# Designing a nanobody against a DUF1902 protein

The target was a DUF1902 domain-containing protein from Streptosporangiaceae.

Target sequence, possibly a single domain: MTAHRLTFKVTRSRALDTGEDVWVALAVGAPGSVSGESLAELVEEVEAVKHFCLGLPKETPVSVEYVYELPGLPQDVLTSYRRERAHLDESARAIAVRLREAGLSERDSAMLLDVPESRTDLLERSA

Starting nanobody, numbered sequentially like the target: QVQLQESGGGLVQAGGSLRLSCAASGNTNRFSVMGWYRQAPGKEREFVAAILSGGETYYADSVKGRFTISRDNAKNTVYLQMNSLKPEDTAVYYCASRAFKYWGQGTQVTVSS

Predicted structure:
């Protein structure tokens, strides 16, 4: 079974008619480009069209990968930062489980992990 | 705020043609995805066609070869050329924009046999 993945190359561009800076995402290895005034809007545009770009039914799971190309920022620096943060968060979640098993409150656990109590995603407190 | 106004609907005989228009106004992103959906009585709204900012077009299988989506960036307008219309194409047609989050009020297309 083939995992469906789609990479978008993301850049900043200047709209020729308005002079506004916009985010542009260009699909790699498939047709399709979208834009947005913010990264949040751009991501929404990408998620709305990813199945069209691959010619897949809307129900098919598709994983999107973003590669950001910004002047003065080497491509791998942001990627490495995000990876290290994800690993740290995973470790924090594992430690939080142990602290809870030891009987600690979420407040004390947050203090030991040096994270805000608002990081419920790390403390395993869910909605 | 994006406002979408459809026009061009009406009554047409089977085999005929119609051209729908959707004018976008307000805080528009000219490069956003735009598309058409339709809803027949008692049915769920279904996808018809989409056009991406780069010009790529996509169609539902039921309309491929008969319908053509296009856009005029200077007018902030998207069009749906509908040829070889069938009674099954009878529906309210909706324009959608900006990740399909904004919708017009719809225009009725009725195809008589």
């Amino acid at each position: 079974m083939t995992a469906h993945r789609l990479t978008f190359k993301v850049t900043r561009s200047r709209a020729l008619d308005t002079g506004e800076d916009v985010w542009v995402a260009l699909a790699v290895g498939a047709p399709g480009s979208v834009s947005g005034e913010s990264l949040a809007e751009l991501v929404e545009e990408v998620e709305a069209v990813k199945h069209f770009c691959l010619g897949l039914p809307k129900e098919t799971p598709v994983s999107v990968e973003y590669v950001y190309e910004l002047p003065g920022l080497p491509q791998d620096v942001l990627t490495s930062y995000r990876r290290e943060r994800a690993h740290l968060d995973e470790s924090a979640r594992a430690i939080a489980v142990r602290l809870r098993e030891a009987g600690l409150s979420e407040r004390d656990s947050a203090m030991l992990l040096d994270v805000p109590e608002s990081r419920t995603d790390l403390l395993e407190r869910s909605a | 705020q994006v406002q979408l106004q459809e026009s061009g609907g009406g009554l047409v005989q089977a085999g005929g043609s119609l051209r729908l228009s959707c004018a976008a106004s307000g805080n528009t992103n000219r490069f956003s995805v735009m598309g058409w959906y339709r809803q027949a009585p008692g049915k769920e709204r279904e996808f018809v066609a989409a056009i991406l900012s780069g010009g790529e077009t996509y169609y539902a299988d039921s309309v491929k070869g008969r319908f053509t989506i296009s856009r005029d960036n200077a007018k902030n307008t998207v069009y749906l050329q509908m040829n070889s219309l069938k009674p099954e194409d009878t529906a309210v047609y909706y324009c959608a924009s900006r990740a399909f989050k904004y919708w017009g009020q719809g225009t009725q297309v009725t195809v008589s046999s």

All structures here were modeled, and all binding outcomes are predictions from those models rather than measurements.

## M34S and Y58F

In the binder, M34 in CDR1 had no stable target contact, while Y58 in CDR2 rested against the target's F52. With M34S and Y58F in place, predicted binding was stronger than for the starting design, and this mutant became the baseline.

S34 also made no lasting contact, and F58 stayed against F52. The binder's S53 now paired backbone to backbone with the target's S33. Losing a hydroxyl may suit that aromatic contact, but either replacement could have been responsible.

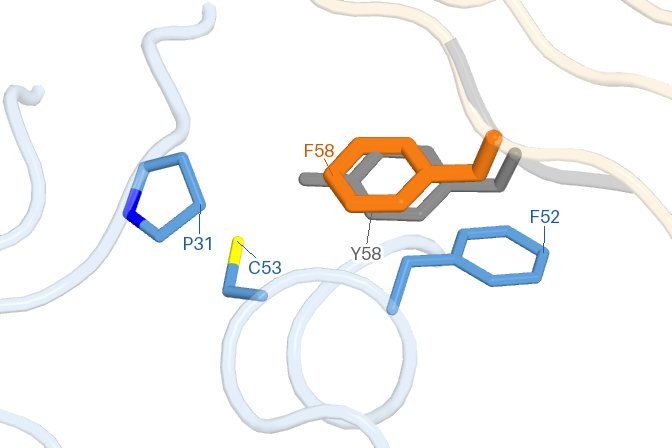
Y58F beside the target's P31, F52 and C53, with the old side chain gray, the new one orange and target residues blue. In every panel, a dashed line is a polar contact in that particular model; the text follows the consensus of the predictions, so the two can differ.

## L52V and S53L

The binder's L52, in CDR2, touched the target's G32, V34 and V49; S53 touched V34 and hydrogen-bonded to the backbone of S33 and S35. This mutant was predicted to bind far less tightly than the baseline and was dropped.

The binder shifted. Although L53 reached the target's V24, the shorter V52 kept only G32, and neighboring hydrogen bonds to S33 disappeared. Lost hydrophobic packing may have contributed.

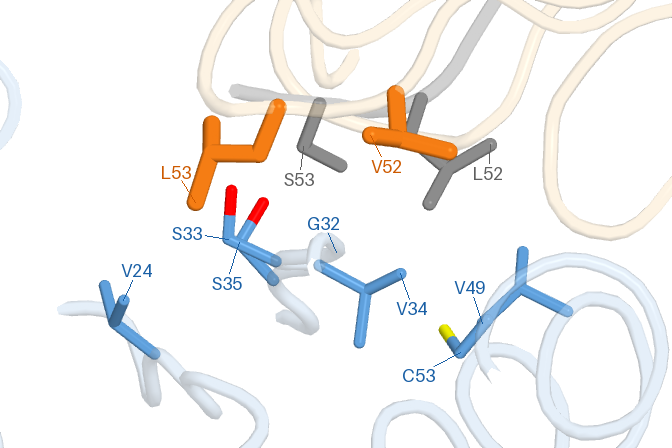
L52V and S53L near the target's V24, G32 to S35 and V49.

## L52F

Here L52 alone was replaced, at its site against the target's G32, V34 and V49. The prediction for L52F came down to poorer binding, so leucine stayed.

The ring reached the target's F52 and C53 but lost V34, and the binder's A50 lost contact with F52. The extra bulk probably disturbed the surrounding packing.

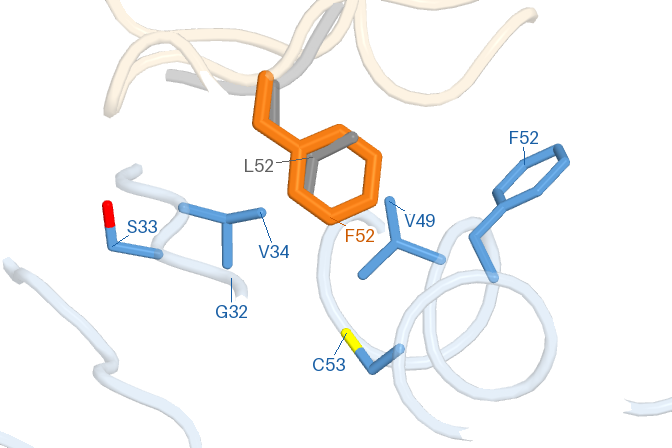
L52F among the target's G32, V34, V49, F52 and C53.

## A50W

The binder's A50, in CDR2, lay against the target's F52. The model estimated that A50W greatly diminished binding, and it was discarded.

No reliable complex emerged. Tryptophan was probably too large for a space that fitted a methyl group.

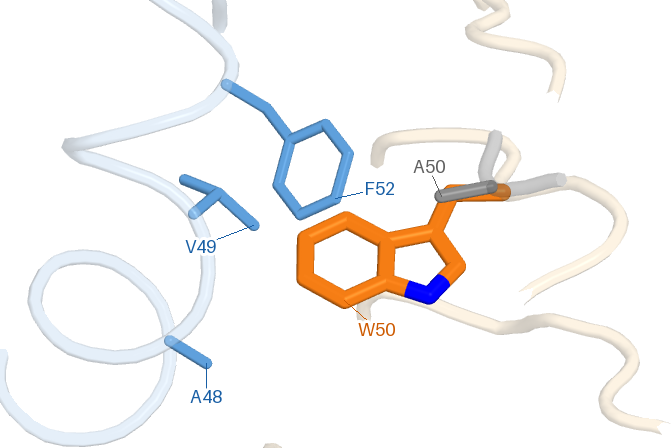
A50W with the target's A48, V49 and F52.

## S53T and F100Y

The binder's S53 lay along the target's S33 to S35 strand, and F100 in CDR3 touched the helical A48 and F52. In predicted binding, the pair was a major setback, and the baseline stood.

The mutant could not be placed with confidence. Branching beside the strand or a hydroxyl on the hydrophobic patch could each have been costly.

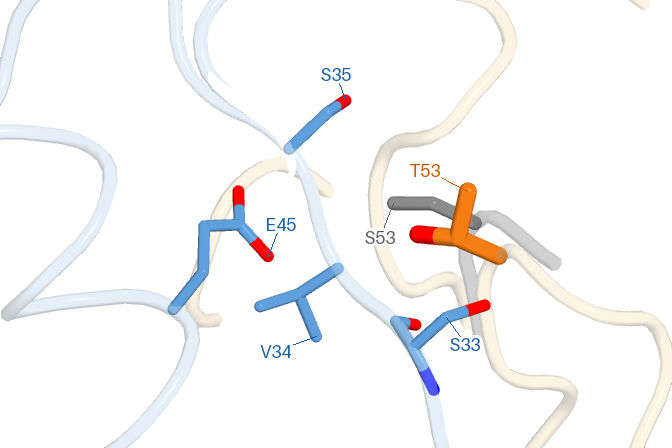
S53T beside the target's S33, V34, S35 and E45.

## S32H and G54Y

The binder's S32, in CDR1, grazed the target's E45, while G54 in CDR2 hydrogen-bonded to S33 through its backbone. With S32H and G54Y in place, predicted binding was about the same, and the baseline was kept.

H32 only brushed E41 and E45. Y54 lay across the target's V24, S33 and S35, but CDR2 lost hydrogen bonds to G32 and S33. Gains and losses may have canceled.

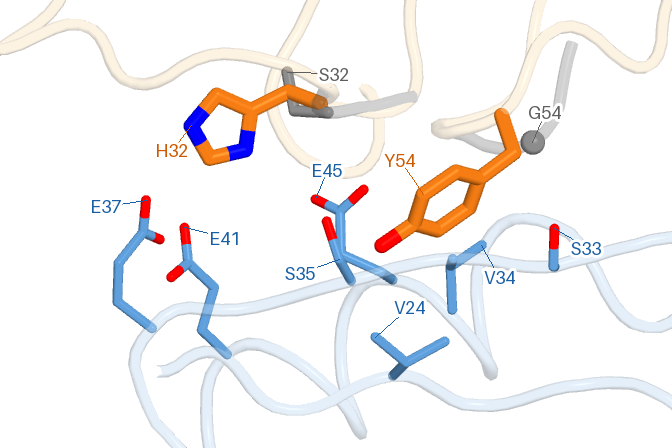
G54Y and S32H near the target's V24, S33, S35, E41 and E45.

## F31Y and V33L

In CDR1, F31 skimmed the target's D17 and S35; V33 touched E45 and V49, with a backbone hydrogen bond to E45. The mutant was expected to bind much less tightly than the baseline and was set aside.

Y31 remained peripheral. L33 kept the E45 bond and reached A48, but the binder's S53 lost its backbone pairing. The larger leucine may have nudged CDR2, though it was never tested alone.

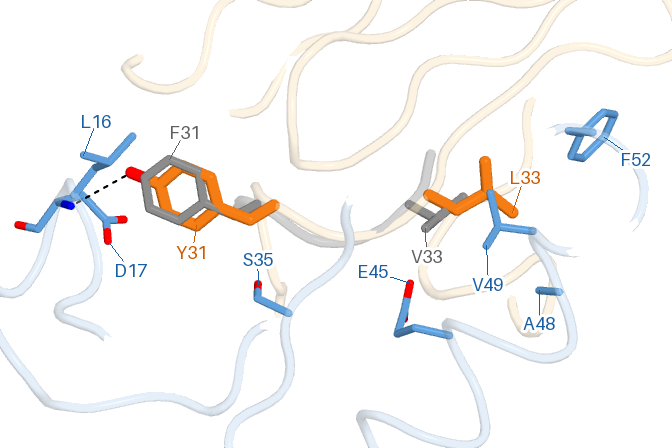
V33L and F31Y with the target's L16, D17, S35, E45, A48 and V49.

## L52I and S53N

These replacements changed the binder's L52, against the target's G32, V34 and V49, and S53, bonded to the adjoining strand. The computed verdict was much poorer binding, and neither was kept.

The model found no convincing arrangement, so no contacts could show which replacement mattered.

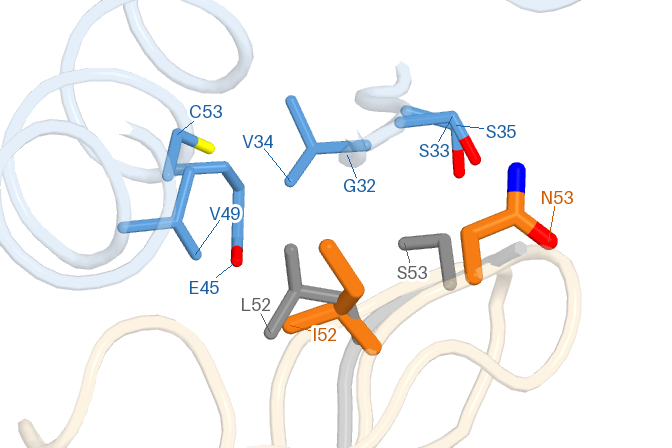
L52I and S53N near the target's G32 to S35 and V49.

## R30Y and G54I

R30 in CDR1 formed a salt bridge with the target's D17, and the binder's G54 made backbone hydrogen bonds with S33. The model estimated that R30Y with G54I sharply reduced binding, leaving the baseline unchanged.

The binding geometry was uncertain. Tyrosine could not supply the salt bridge's charge, and branched isoleucine may have strained the loop.

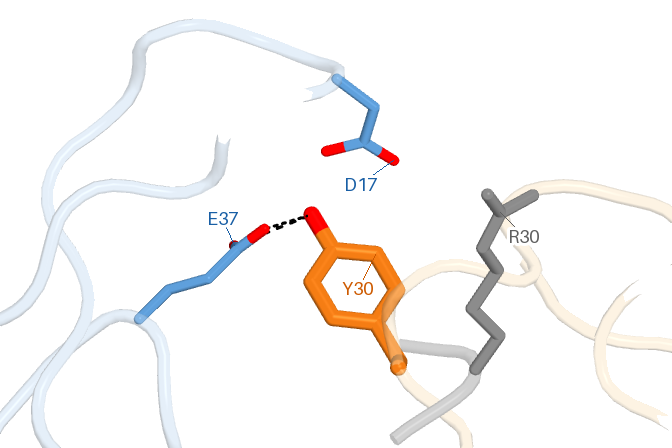
R30Y with the target's D17 and E37.

## L52Y

This mutant placed tyrosine where the binder's L52 met the target's G32, V34 and V49. L52Y amounted to a large predicted setback and was dropped.

No dependable complex formed in the model. Tyrosine probably shared phenylalanine's problem of bulk while adding a hydroxyl that was hard to bury.

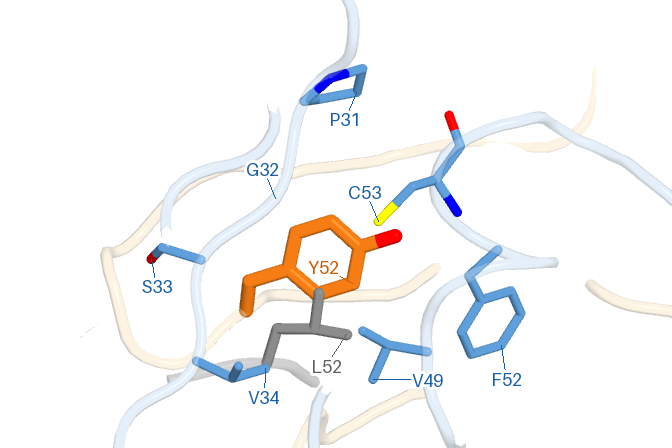
L52Y among the target's G32, V34, V49, F52 and C53.

## N29Q and K101S

N29 in CDR1 hydrogen-bonded to the target's E41, and K101 in CDR3 formed a salt bridge with E44. With N29Q and K101S in place, predicted binding was far weaker, so both were discarded.

The model could not settle on a placement. Serine removed a positive charge facing the acidic helix, a plausible cost, though the longer glutamine may also have mattered.

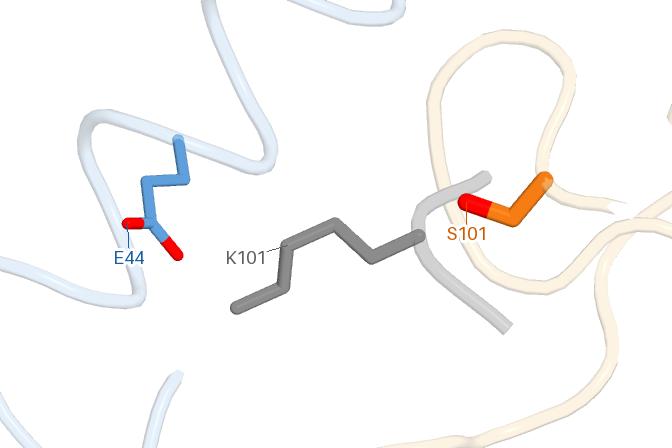
K101S beside the target's E44, with the mutant laid onto the earlier design's pose.

## V33E

The binder's V33 sat against the target's E45 and V49, its backbone bonded to E45. The V33E mutant was predicted to bind far less tightly than the baseline and went no further.

Its position on the target was unresolved. A carboxylate here would likely be repelled by E45 and poorly solvated beside V49.

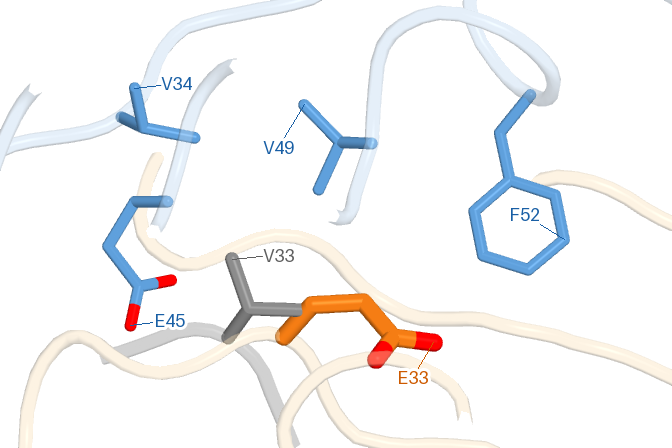
V33E with the target's V34, E45, V49 and F52.

## F31K and A99R

The binder's F31 lightly touched the target's D17 and S35. A99 in CDR3 nestled against E44 and E45, with a backbone hydrogen bond to E45. The predicted result was much poorer binding, and the baseline remained.

No trustworthy complex was obtained. Despite the favorable charge, arginine may have been too large for alanine's site, though lysine's contribution was unknown.

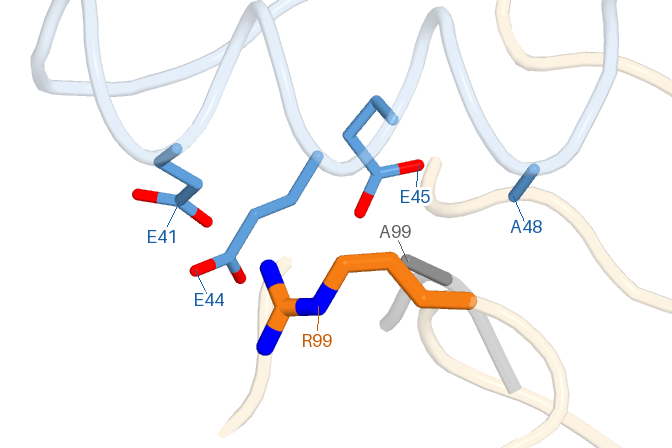
A99R near the target's E41, E44, E45 and A48.

## L52I

Isoleucine alone now replaced the binder's L52, against the target's G32, V34 and V49. The model estimated that L52I diminished binding, so leucine was retained.

I52 kept G32 and V49 but lost V34, and the binder's S53 lost its backbone pairing. Since isoleucine matches leucine in size, shape seemed to matter too.

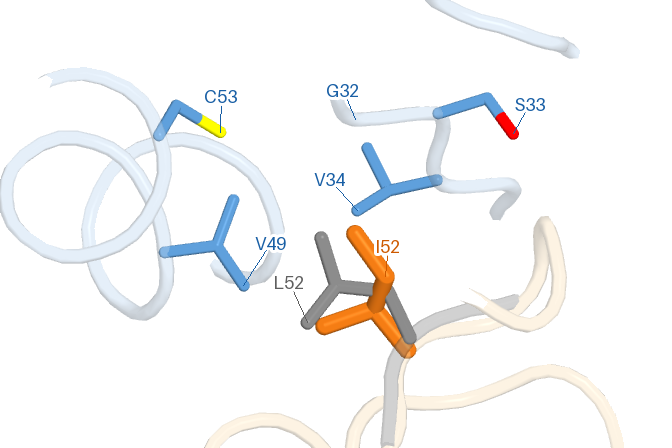
L52I with the target's G32, S33, V34, V49 and C53.

## E56T and K101L

E56 in CDR2 hydrogen-bonded to the target's G32 and S33, while the binder's K101 paired with E44. Together the replacements were a severe setback in predicted binding and were dropped.

T56 still touched G32 but lost the hydrogen bonds, L101 merely grazed E44, and other CDR2 bonds to S33 broke. Weakening two polar anchors probably explained the result.

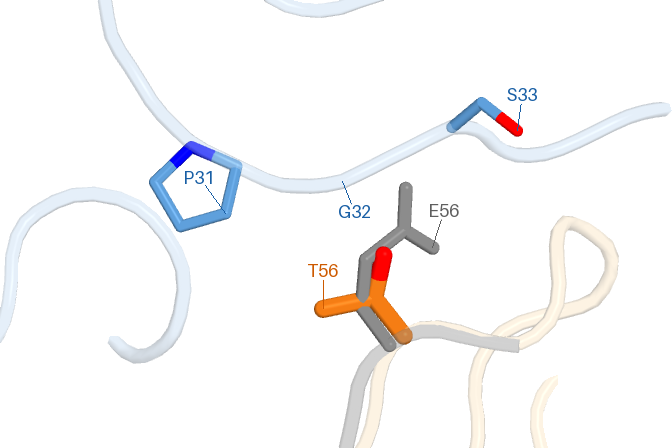
E56T beside the target's P31, G32 and S33.

## S53M

The binder's S53 paired with the target's S33 backbone, touched V34 and hydrogen-bonded to the S35 backbone. With S53M in place, predicted binding was stronger, and this mutant became the baseline.

M53 kept the pairing and spread over the target's V24 and S33 to S35. Its flexible, unbranched side chain probably buried enough surface to outweigh losing the S35 bond and the binder's backbone pairing at G54.

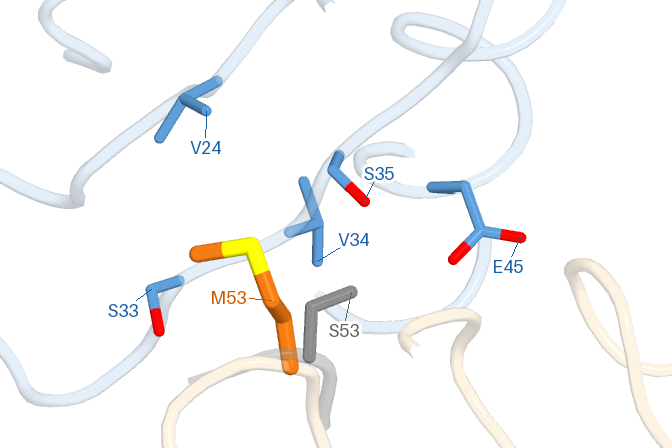
S53M with the target's V24, S33, V34, S35 and E45.

## F31L and G54R

The binder's F31 had only glancing contact with the target's D17 and S35, and G54 retained a backbone hydrogen bond to S33. This mutant was predicted to bind more tightly than the baseline and replaced it.

L31 made no persistent contact, but the binder's S32 gained hydrogen bonds to the target's S35 and E45. R54 kept the backbone bond and lay against L26 and S33. The added packing, a resettled CDR1 or both could have helped.

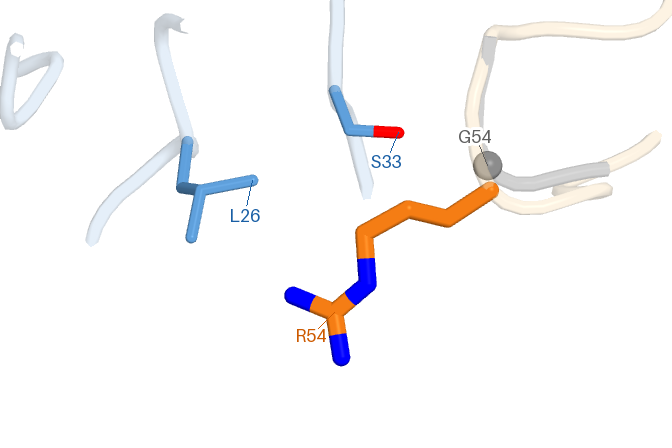
G54R beside the target's L26 and S33.

## The final design

The best design carried F31L, M34S, S53M, G54R and Y58F. Its predicted binding was far better than the starting nanobody's, with moderate confidence in the modeled interface.

Final sequence: QVQLQESGGGLVQAGGSLRLSCAASGNTNRLSVSGWYRQAPGKEREFVAAILMRGETFYADSVKGRFTISRDNAKNTVYLQMNSLKPEDTAVYYCASRAFKYWGQGTQVTVSS

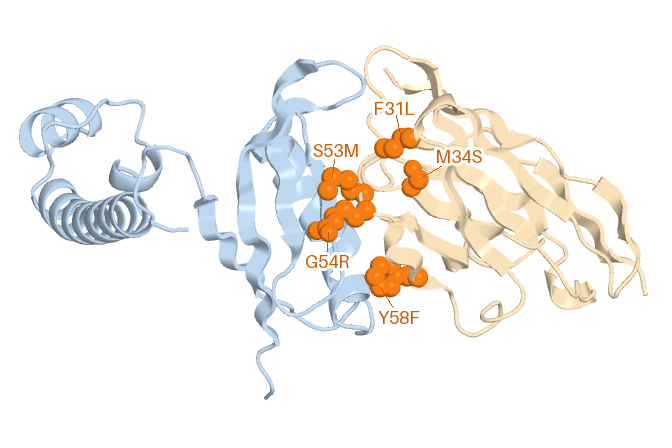
The final complex, with the target pale blue, the binder pale orange and side chains that differ from the start as orange spheres.

## What this target wants

The predictions favor a close hydrophobic fit to the target's A48, V49 and F52, supplied by the binder's V33, F47, A50, L52, F58 and F100. Leucine beat every alternative tried at 52. Avoid aromatic rings there, tryptophan at 50 and negative charge at 33.

Along the target's G32 to S35 stretch, they favor backbone pairing with S33, methionine at binder position 53 and hydrogen bonds from the binder's S32 and E56. Arginine at 54 could reach the target's L26, although its benefit was never isolated.

Finally, they favor keeping the binder's R30, R98 and K101 opposite the target's D17, E41 and E44, with a small residue at 99 against E45. That advice is less certain, because R98 was never replaced and the others were changed only alongside a second replacement.